# Side-chain edits in a minibinder against a Caldicellulosiruptor DUF1934 protein

The site addressed here, on a DUF1934 domain-containing protein from Caldicellulosiruptor, mixes nonpolar strand surfaces with loops that carry aromatic, polar and acidic groups. A binder must cover the hydrocarbon without stranding the polar atoms beside it. No binding was measured; all structures and outcomes below come from computational prediction.

Target sequence: MKKDVLIFVKGTQEYPINSLENSIEFFTEGTFYKKGESFYVTYKESELTGLEGTTTTFKIQPNHITLIRYGDVTSTLIFEPGKRHISTYITEEGVIMIGVYTKKMKVDLTENGGEVFVEYAIDLDSHMMSENDFLLKIKEAGVKN

Starting binder, 78 residues: MKYKLYLKFKEKLKGVSDEEEDEFAYSILQAIAKILGLDEPNDGFKLSAEEKDIKKVKAILKVLFLGQLFELFIEEIN

A model of the two together, with the target as the first chain:
């Protein structure tokens, strides 16, 4: 059964020049449910991310996360600890592929919400771009009324 | 090629020379060019591109959230 939730989203990016760091955080409303062994979280992206109008869905398992975005740019990112996956971005200008290597993943979810943390590196054709993390905190929006 | 592209940091980095900033920004643009199959960039930290390639560069900057760090400059070659 889908639940209305409040989601805290925080992402950080660190670049290899003078330890340059960038971060974005926001609260949003979304939906959350469990189906089989997977949890699903869906929300609309904040304009702070530059992806306003995009719907983001996470399919979350203890050691595998798929992030799907539908909007002006449709994308699929795959996170699996200790592995590199090719993430795809489908744009009007063609398909863009980037490498995502997952360093650490912590999934602490129940049907009532919880936390997800992922630490990962991004590369373009094996050229290392940034070291990143994201944090999701998911809390029920309250009693149904 | 109809255009020259380059990236500049939106804000000056502490303890980093202008040339070091431009060299790093160029390395980002070079990586983008490589996945797009573009020719090697020219001297002066610029990438030669056509209008269709500019749209692809902009798309990559957007999906990687680099638009908050960099401004893309576009020079027409005439």
């Amino acid at each position: 059964m889908k639940k209305d939730v409040l989601i805290f989203v925080k992402g950080t990016q660190e670049y290899p020049i003078n330890s340059l760091e960038n971060s974005i955080e926001f609260f949003t409303e979304g939906t959350f449910y469990k189906k089989g062994e997977s949890f699903y979280v869906t929300y609309k992206e904040s304009e702070l991310t530059g992806l306003e109008g995009t719907t983001t869905t996470f399919k979350i398992q203890p050691n595998h996360i798929t992030l799907i975005r539908y909007g002006d740019v449709t994308s699929t990112l795959i996170f699996e600890p200790g592995k590199r996956h090719i993430s795809t971005y489908i744009t009007e200008e063609g398909v863009i592929m980037i490498g995502v290597y997952t360093k650490k993943m912590k999934v602490d979810l129940t049907e009532n919400g919880g936390e997800v943390f992922v630490e990962y590196a991004i590369d373009l054709d094996s050229h290392m771009m940034s070291e990143n993390d994201f944090l999701l905190k998911i809390k029920e929006a309250g009693v149904k009324n | 090629m109809k255009y020259k592209l380059y990236l500049k940091f939106k804000e000056k980095l502490k303890g980093v020379s202008d040339e070091e900033e431009d060299e790093f920004a160029y390395s980002i643009l070079q990586a983008i060019a490589k996945i797009l199959g573009l020719d090697e960039p020219n001297d002066g930290f610029k990438l030669s591109a056509e209008e269709k390639d500019i749209k692809k560069v902009k798309a990559i900057l957007k999906v990687l959230f680099l638009g908050q760090l960099f401004e893309l400059f576009i020079e027409e070659i005439n």

Initially, binder helix 1 runs from the target's Tyr15–Ile17 loop segment to its Leu124, Asp125 and His127. Helix 2 meets target Glu93, Ile96 and Ile98, and the binder loop that follows reaches target Tyr15, Asn22 and Leu48. Each trial edits the template, meaning the best design so far, and is compared with it. Edits are always in the binder.

## Trial 1: Glu20Leu and Phe24Ile

Predicted binding after Glu20Leu and Phe24Ile is about the same. In helix 1, the Phe24 ring lies against target Tyr15, Pro16 and Ile17, whereas isoleucine meets Asn18 in a shifted pose. Leu20 loses the glutamate's marginal contact with target Ile17. New contacts along both helices may offset the losses. The template is unchanged.

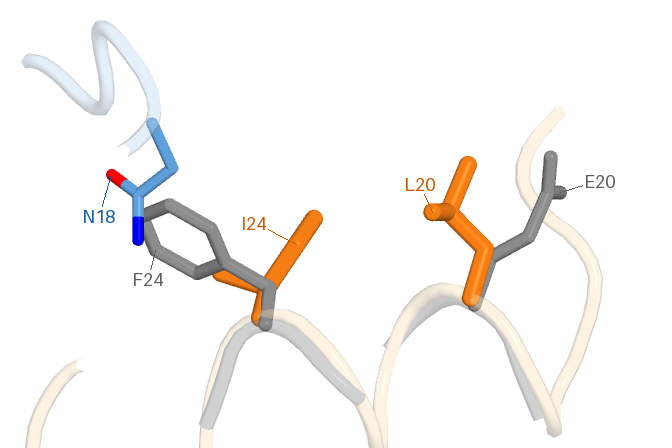
Phe24Ile and Glu20Leu near target Asn18, with the old binder laid onto the new pose, old side chains in gray, new ones in orange and target residues in blue. Dashes in these pictures mark polar contacts in a single prediction; the text goes by what most predictions agree on, which may be fewer bonds.

## Trial 2: Lys56Met and Leu69Ile

Under Lys56Met and Leu69Ile, the computed affinity moves upward. Lys56 of helix 2 only grazes target Glu93; methionine rests against both Glu93 and Ile96, plausibly because its uncharged, flexible chain suits the nonpolar strand. In the loop, Ile69 keeps target Tyr15 and Asn22 but loses Leu20. Both edits enter the template, their separate effects unresolved.

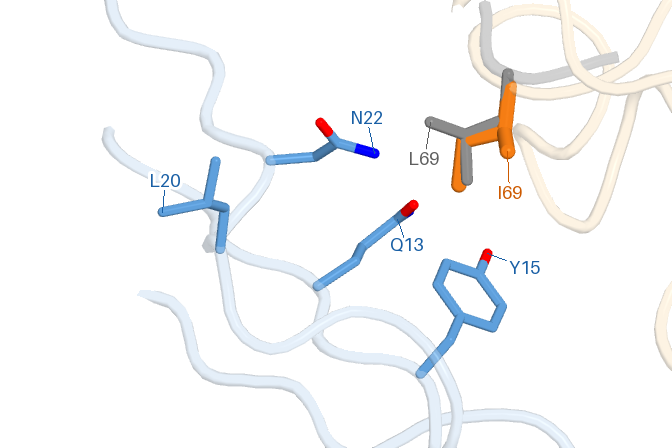
Leu69Ile with target Gln13, Tyr15, Leu20 and Asn22.

## Trial 3: Ala31Leu and Phe65Ala

Adding Ala31Leu and Phe65Ala should make binding essentially no different. Leucine extends the reach of helix 1 from target His127 to Leu124. In the loop, removing the Phe65 ring gives up target Thr49 and Leu51 for a faint contact with Gln13. A gain and a loss may cancel, and neither edit is kept.

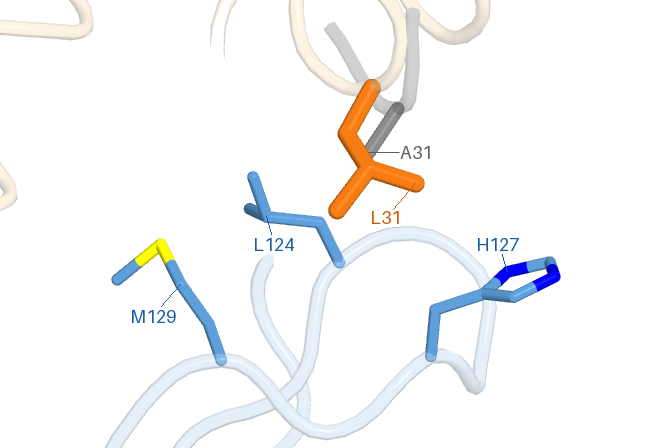
Ala31Leu with target Leu124, His127 and Met129.

## Trial 4: Phe24Tyr and Lys34Glu

The modelled affinity conferred by Phe24Tyr and Lys34Glu roughly equals that of the template. Tyr24 retains target Pro16 and Ile17 but not Tyr15. Glu34, in helix 1, replaces a salt bridge to target Asp125 with a nearby like charge, for which a new hydrogen bond to His127 may compensate. The template stands.

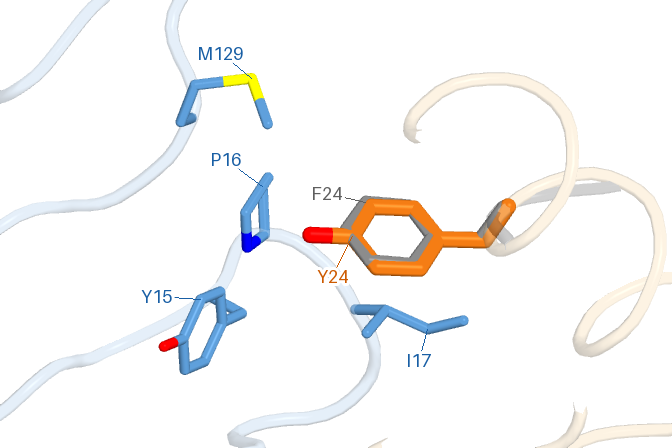
Phe24Tyr with target Tyr15, Pro16, Ile17 and Met129.

## Trial 5: Glu21Met and Lys62Arg

Binding after Glu21Met and Lys62Arg is predicted to be much the same. Position 21 of helix 1 only brushes target Ile17 with either side chain. In helix 2, arginine exchanges light contact with target Gly50 and Leu51 for equally light contact with Gly50, Asp72 and Val73. Neither edit is retained.

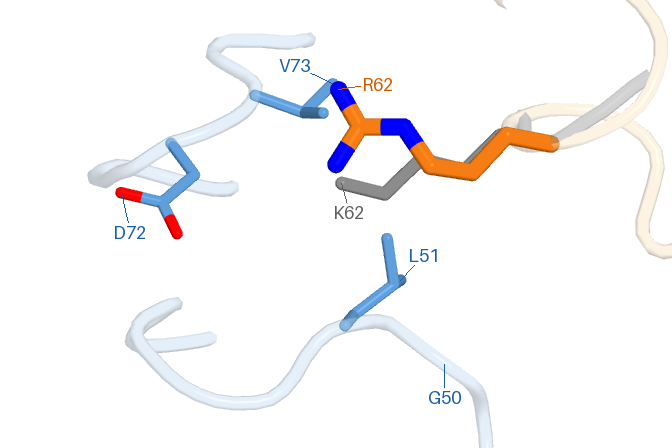
Lys62Arg with target Gly50, Leu51, Asp72 and Val73.

## Trial 6: Leu13Phe and Phe24Trp

Under Leu13Phe and Phe24Trp, the predicted affinity moves downward. Loop residue 13 switches from target Ile17 to Leu20, and Trp24 adds Leu20 to the partners of the former ring. The contacts do not explain the decline, although two enlarged side chains may crowd the same target loop. Both are discarded.

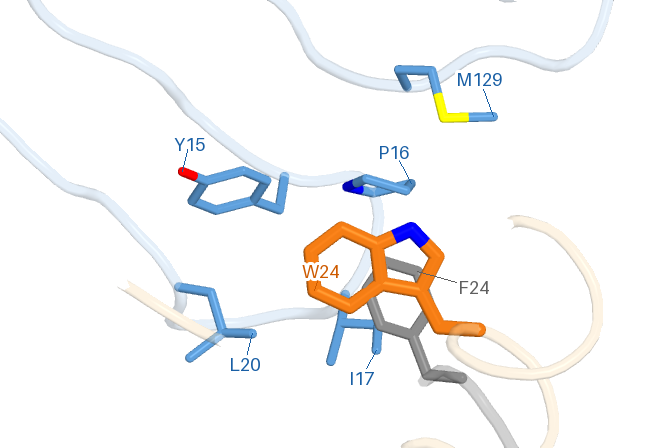
Phe24Trp with target Tyr15, Pro16, Ile17, Leu20 and Met129.

## Trial 7: Ala31Pro and Gln68Lys

Adding Ala31Pro and Gln68Lys is expected to make binding tighter. Where alanine meets only target His127, the proline ring also covers Leu124 and Met129, which may outweigh proline's usual cost in a helix. Lys68 preserves the glutamine's hydrogen bond to the target Leu48 backbone. Binder Phe65 gains a backbone hydrogen bond to target Tyr15, while binder Leu64 loses nonpolar contacts. The pair is carried forward.

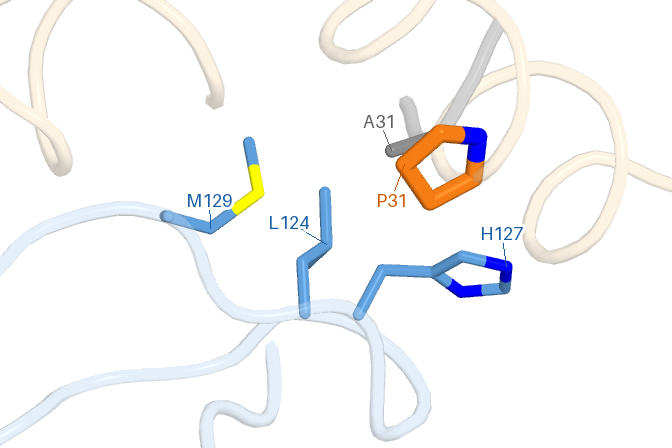
Ala31Pro with target Leu124, His127 and Met129.

## Trial 8: Pro31Val, Ile35Val and Gly67Asp

The computed affinity conferred by Pro31Val, Ile35Val and Gly67Asp exceeds that of the template. Val31 keeps target Leu124 and His127, loses Met129, and restores the backbone amide hydrogen that proline lacks, possibly steadying helix 1. Val35 holds target Leu124 and Asp125 as isoleucine does. Loop position 67 has no persistent partner before or after. No single cause is evident, and all three edits join the template.

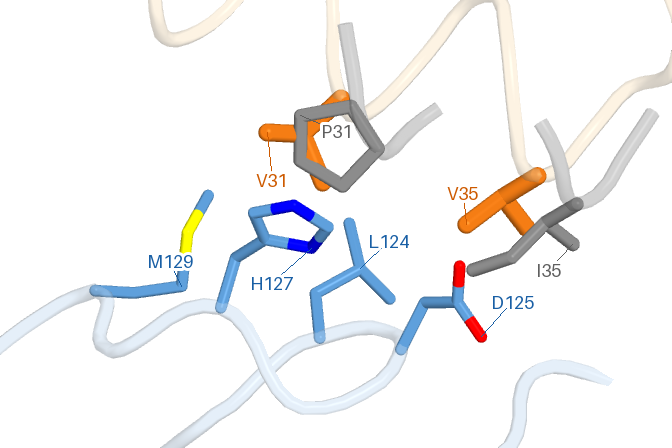
Pro31Val and Ile35Val with target Leu124, Asp125, His127 and Met129.

## Trial 9: Phe24Asn and Val31Glu

Predicted binding after Phe24Asn and Val31Glu is much weaker. Asn24 leaves target Pro16 and Ile17 for Asn18, and Glu31 leaves Leu124 and His127 for Met129. Binder Phe9 and Leu13 also lose their hold on the target loop. Putting polar groups at two largely nonpolar contacts probably costs water interactions that the interface cannot replace. The template is retained.

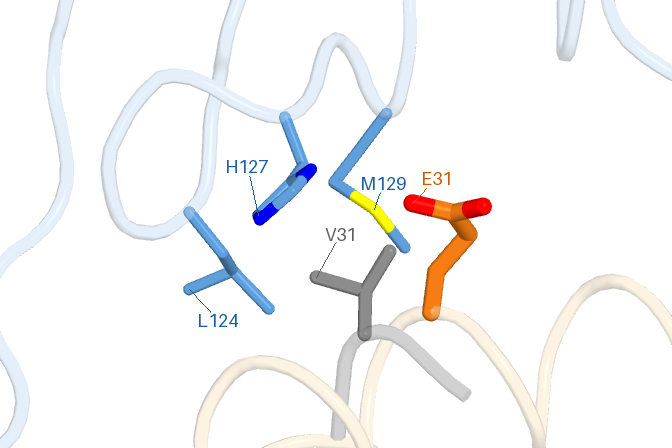
Val31Glu with target Leu124, His127 and Met129.

## Trial 10: Ile28Val and Lys55Gln

Under Ile28Val and Lys55Gln, the modelled affinity hardly moves. The shorter Val28 in helix 1 nearly withdraws from target Met129. Gln55 in helix 2 lies against target Glu93 as lysine does, suggesting that this contact needs no positive charge. Neither edit is adopted.

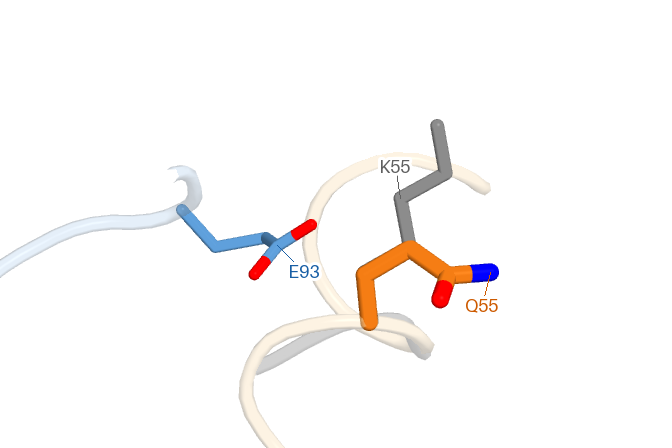
Lys55Gln with target Glu93.

## Trial 11: Val16Ala, Val31Ala and Ile69Gln

Adding Val16Ala, Val31Ala and Ile69Gln should make binding weaker. Loop residue Ala16 loses target Ile17 and only skims Asn18. Ala31 keeps target His127 but not Leu124, and the polar Gln69 keeps Tyr15 but not Leu20. Each edit uncovers an aliphatic target side chain, a plausible shared cause. All are dropped.

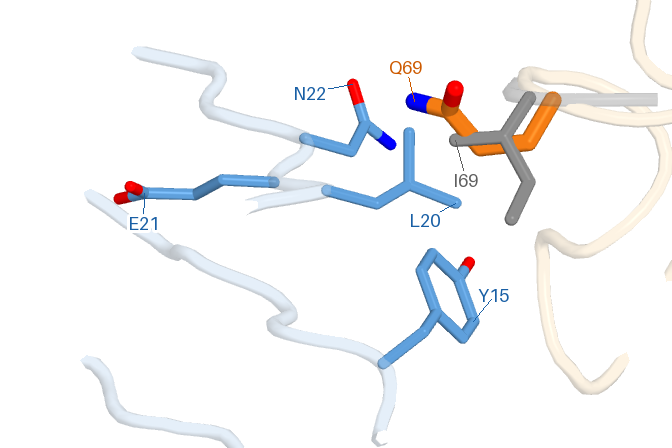
Ile69Gln with target Tyr15, Leu20, Glu21 and Asn22.

## Trial 12: Val31Gly and Leu66Arg

The predicted affinity conferred by Val31Gly and Leu66Arg trails that of the template by a wide margin. Glycine, which has no side chain and favors helices poorly, keeps only glancing contact with the target Leu124 patch. Loop residue Arg66 leaves target Tyr15 for Leu51 and approaches the target's own Arg69. Lost packing and charge repulsion could both contribute, and binder Lys34 also loses its salt bridge. The template stands.

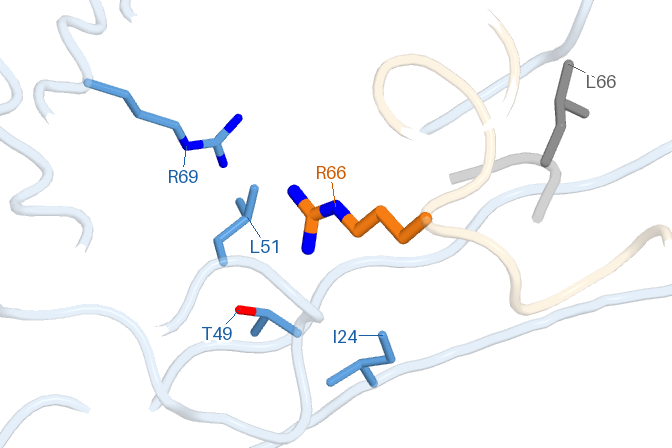
Leu66Arg with target Ile24, Thr49, Leu51 and Arg69, the old binder laid onto the new pose.

## Trial 13: Met56Ile and Ile69Leu

Computed binding after Met56Ile and Ile69Leu is weaker. Methionine lies along target Glu93 and Gly94, whereas the shorter, branched isoleucine scarcely reaches Glu93. Leu69 keeps target Tyr15 and Leu20, but nearby binder Phe65 loses its backbone hydrogen bond. Lost reach at 56 is a plausible cause, though a loop effect is not excluded. Neither edit is kept.

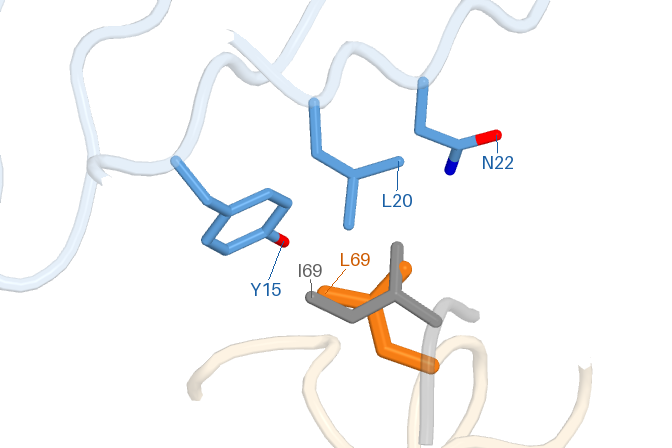
Ile69Leu with target Tyr15, Leu20 and Asn22.

## Trial 14: Lys34Tyr and Lys68Ala

Under Lys34Tyr and Lys68Ala, the expected affinity stays about level. Tyr34 rests against target Asp125 in place of the salt bridge. Ala68 retains target Asn22 but loses Ile24 and the hydrogen bond to Leu48. These polar bonds seem dispensable, perhaps because water competes for them. The template is unchanged.

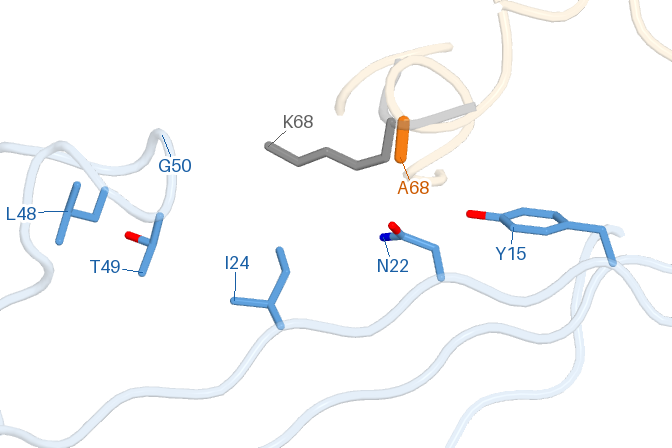
Lys68Ala with target Tyr15, Asn22, Ile24, Leu48, Thr49 and Gly50.

## Trial 15: Leu13Val and Phe24Tyr

Adding Leu13Val and Phe24Tyr is predicted to make binding tighter. The smaller Val13 keeps target Leu20 and releases Ile17, while Tyr24 covers Pro16 and Ile17 as phenylalanine does. The contacts offer little explanation. Phe24Tyr brings no net gain in trial 4, but its companion edit and template differ there, so Val13 cannot be given sole credit. Both are carried forward.

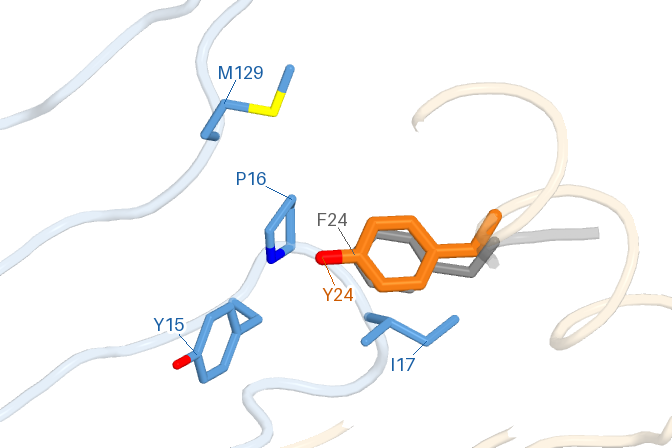
Phe24Tyr with target Tyr15, Pro16, Ile17 and Met129.

## Trial 16: Phe9Trp, Ile28Leu and Ile32Val

The modelled affinity conferred by Phe9Trp, Ile28Leu and Ile32Val falls far below that of the template. Trp9, in strand 1, adds target Leu20 to its Ile17 contact, while binder Val13 loses Leu20. In helix 1, Leu28 gains target Met129, and position 32 remains marginal to Leu124. These contacts do not account for so large a drop; disturbed packing within the binder is one possibility. The edits are discarded.

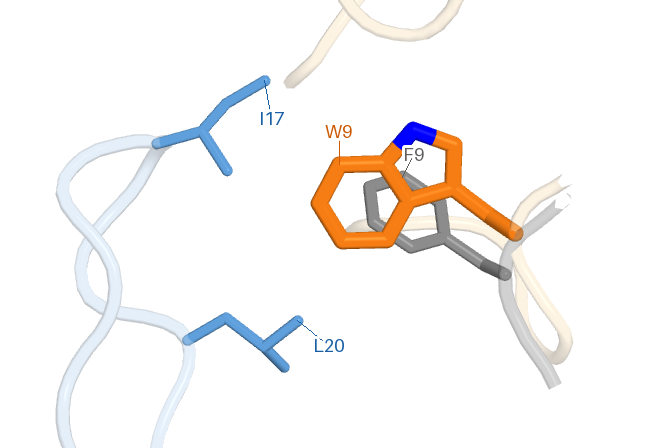
Phe9Trp with target Ile17 and Leu20.

## Trial 17: Val16Ala and Phe65Lys

Predicted binding after Val16Ala and Phe65Lys is about the same. Ala16 keeps target Ile17 and loses Asn18, which gains a hydrogen bond from the binder Gly15 backbone. Lys65 preserves the contact with target Gln13 and the backbone hydrogen bond to Tyr15, despite approaching target Arg69. Val16Ala thus seems an unlikely sole cause of the decline in trial 11. The template is retained.

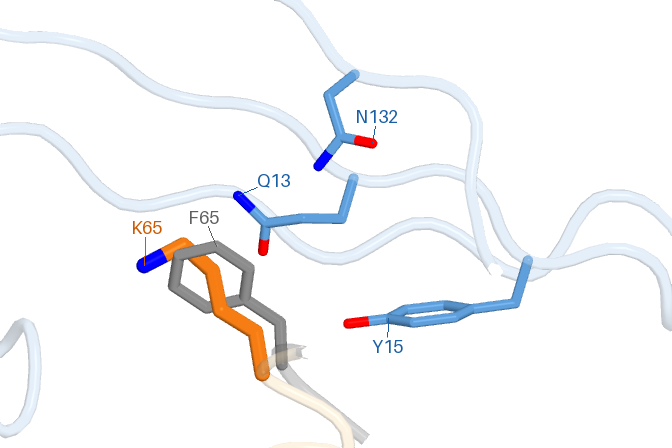
Phe65Lys with target Gln13, Tyr15 and Asn132.

## Trial 18: Met1Gly and Phe65Lys

Under Met1Gly and Phe65Lys, the computed affinity is essentially unmoved. The binder's first residue has no lasting target contact in either form. Lys65 again keeps the phenylalanine's partners while lying near target Arg69, consistent with an interaction that relies more on backbone than on the ring. Neither edit is adopted.

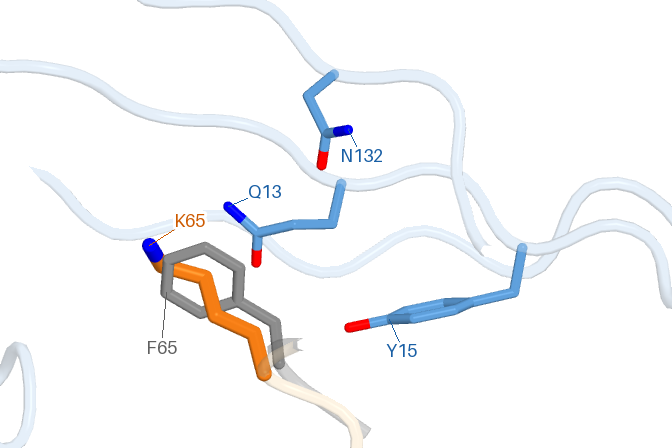
Phe65Lys beside target Gln13, Tyr15 and Asn132.

## Trial 19: Ser48Val and Phe65Lys

Adding Ser48Val and Phe65Lys should leave binding little different. Position 48, in strand 2, engages the target with neither side chain. Lys65 retains target Gln13 and the bond to Tyr15, here without the close approach to Arg69. The template stands.

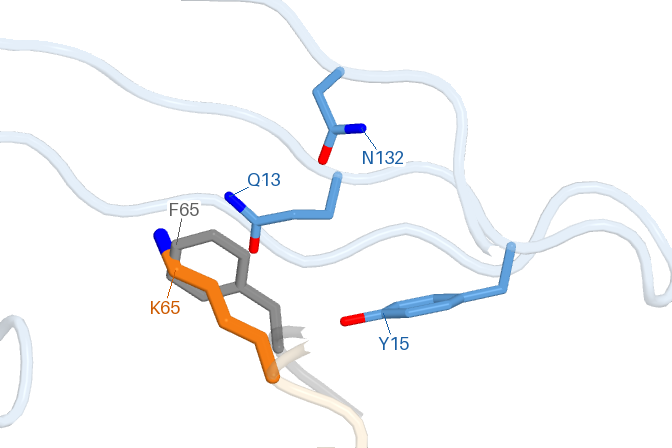
Phe65Lys and target residues Gln13, Tyr15 and Asn132.

## The resulting design

The best design overall is that of trial 15, which carries Leu13Val, Phe24Tyr, Ala31Val, Ile35Val, Lys56Met, Gly67Asp, Gln68Lys and Leu69Ile. It is predicted to bind far better than the starting binder, and its interface is modelled with confidence.

Final sequence: MKYKLYLKFKEKVKGVSDEEEDEYAYSILQVIAKVLGLDEPNDGFKLSAEEKDIKMVKAILKVLFLDKIFELFIEEIN

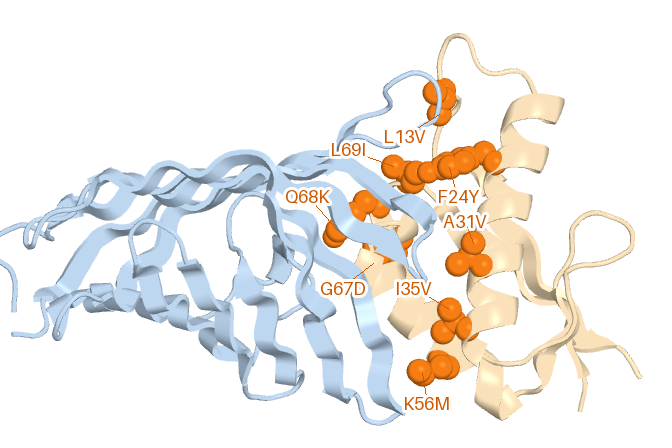
The final complex, with the target in pale blue, the binder in pale orange and side chains that differ from the start as orange spheres.

## What this target asks of a binder

The predictions favor closely fitted nonpolar side chains, although every edit is tested in combination and individual assignments remain inferences. Against target Leu124, His127 and Met129, they favor a compact residue such as valine at binder position 31, supported by Val35. Against target Pro16, Ile17 and Leu20, they favor tyrosine or phenylalanine at 24, flanked by Phe9 and a modest aliphatic residue at 13.

On helix 2, the long, uncharged Met56 suits the target's Glu93–Ile96 stretch, while binder Ile60, Val63 and Leu64, never varied, cover the neighboring strand surface. In the following loop, the favored designs place Leu66 and Ile69 against target Tyr15, with a backbone hydrogen bond from position 65. Side chains at binder positions 34, 55, 65 and 68 appear more freely exchangeable.

Combinations predicted to weaken binding suggest avoiding glycine, alanine or glutamate at 31, asparagine at 24, isoleucine at 56, glutamine at 69 and arginine at 66. The predictions also disfavor added bulk at 9, 13 and 24, even where a larger ring reaches more of the target.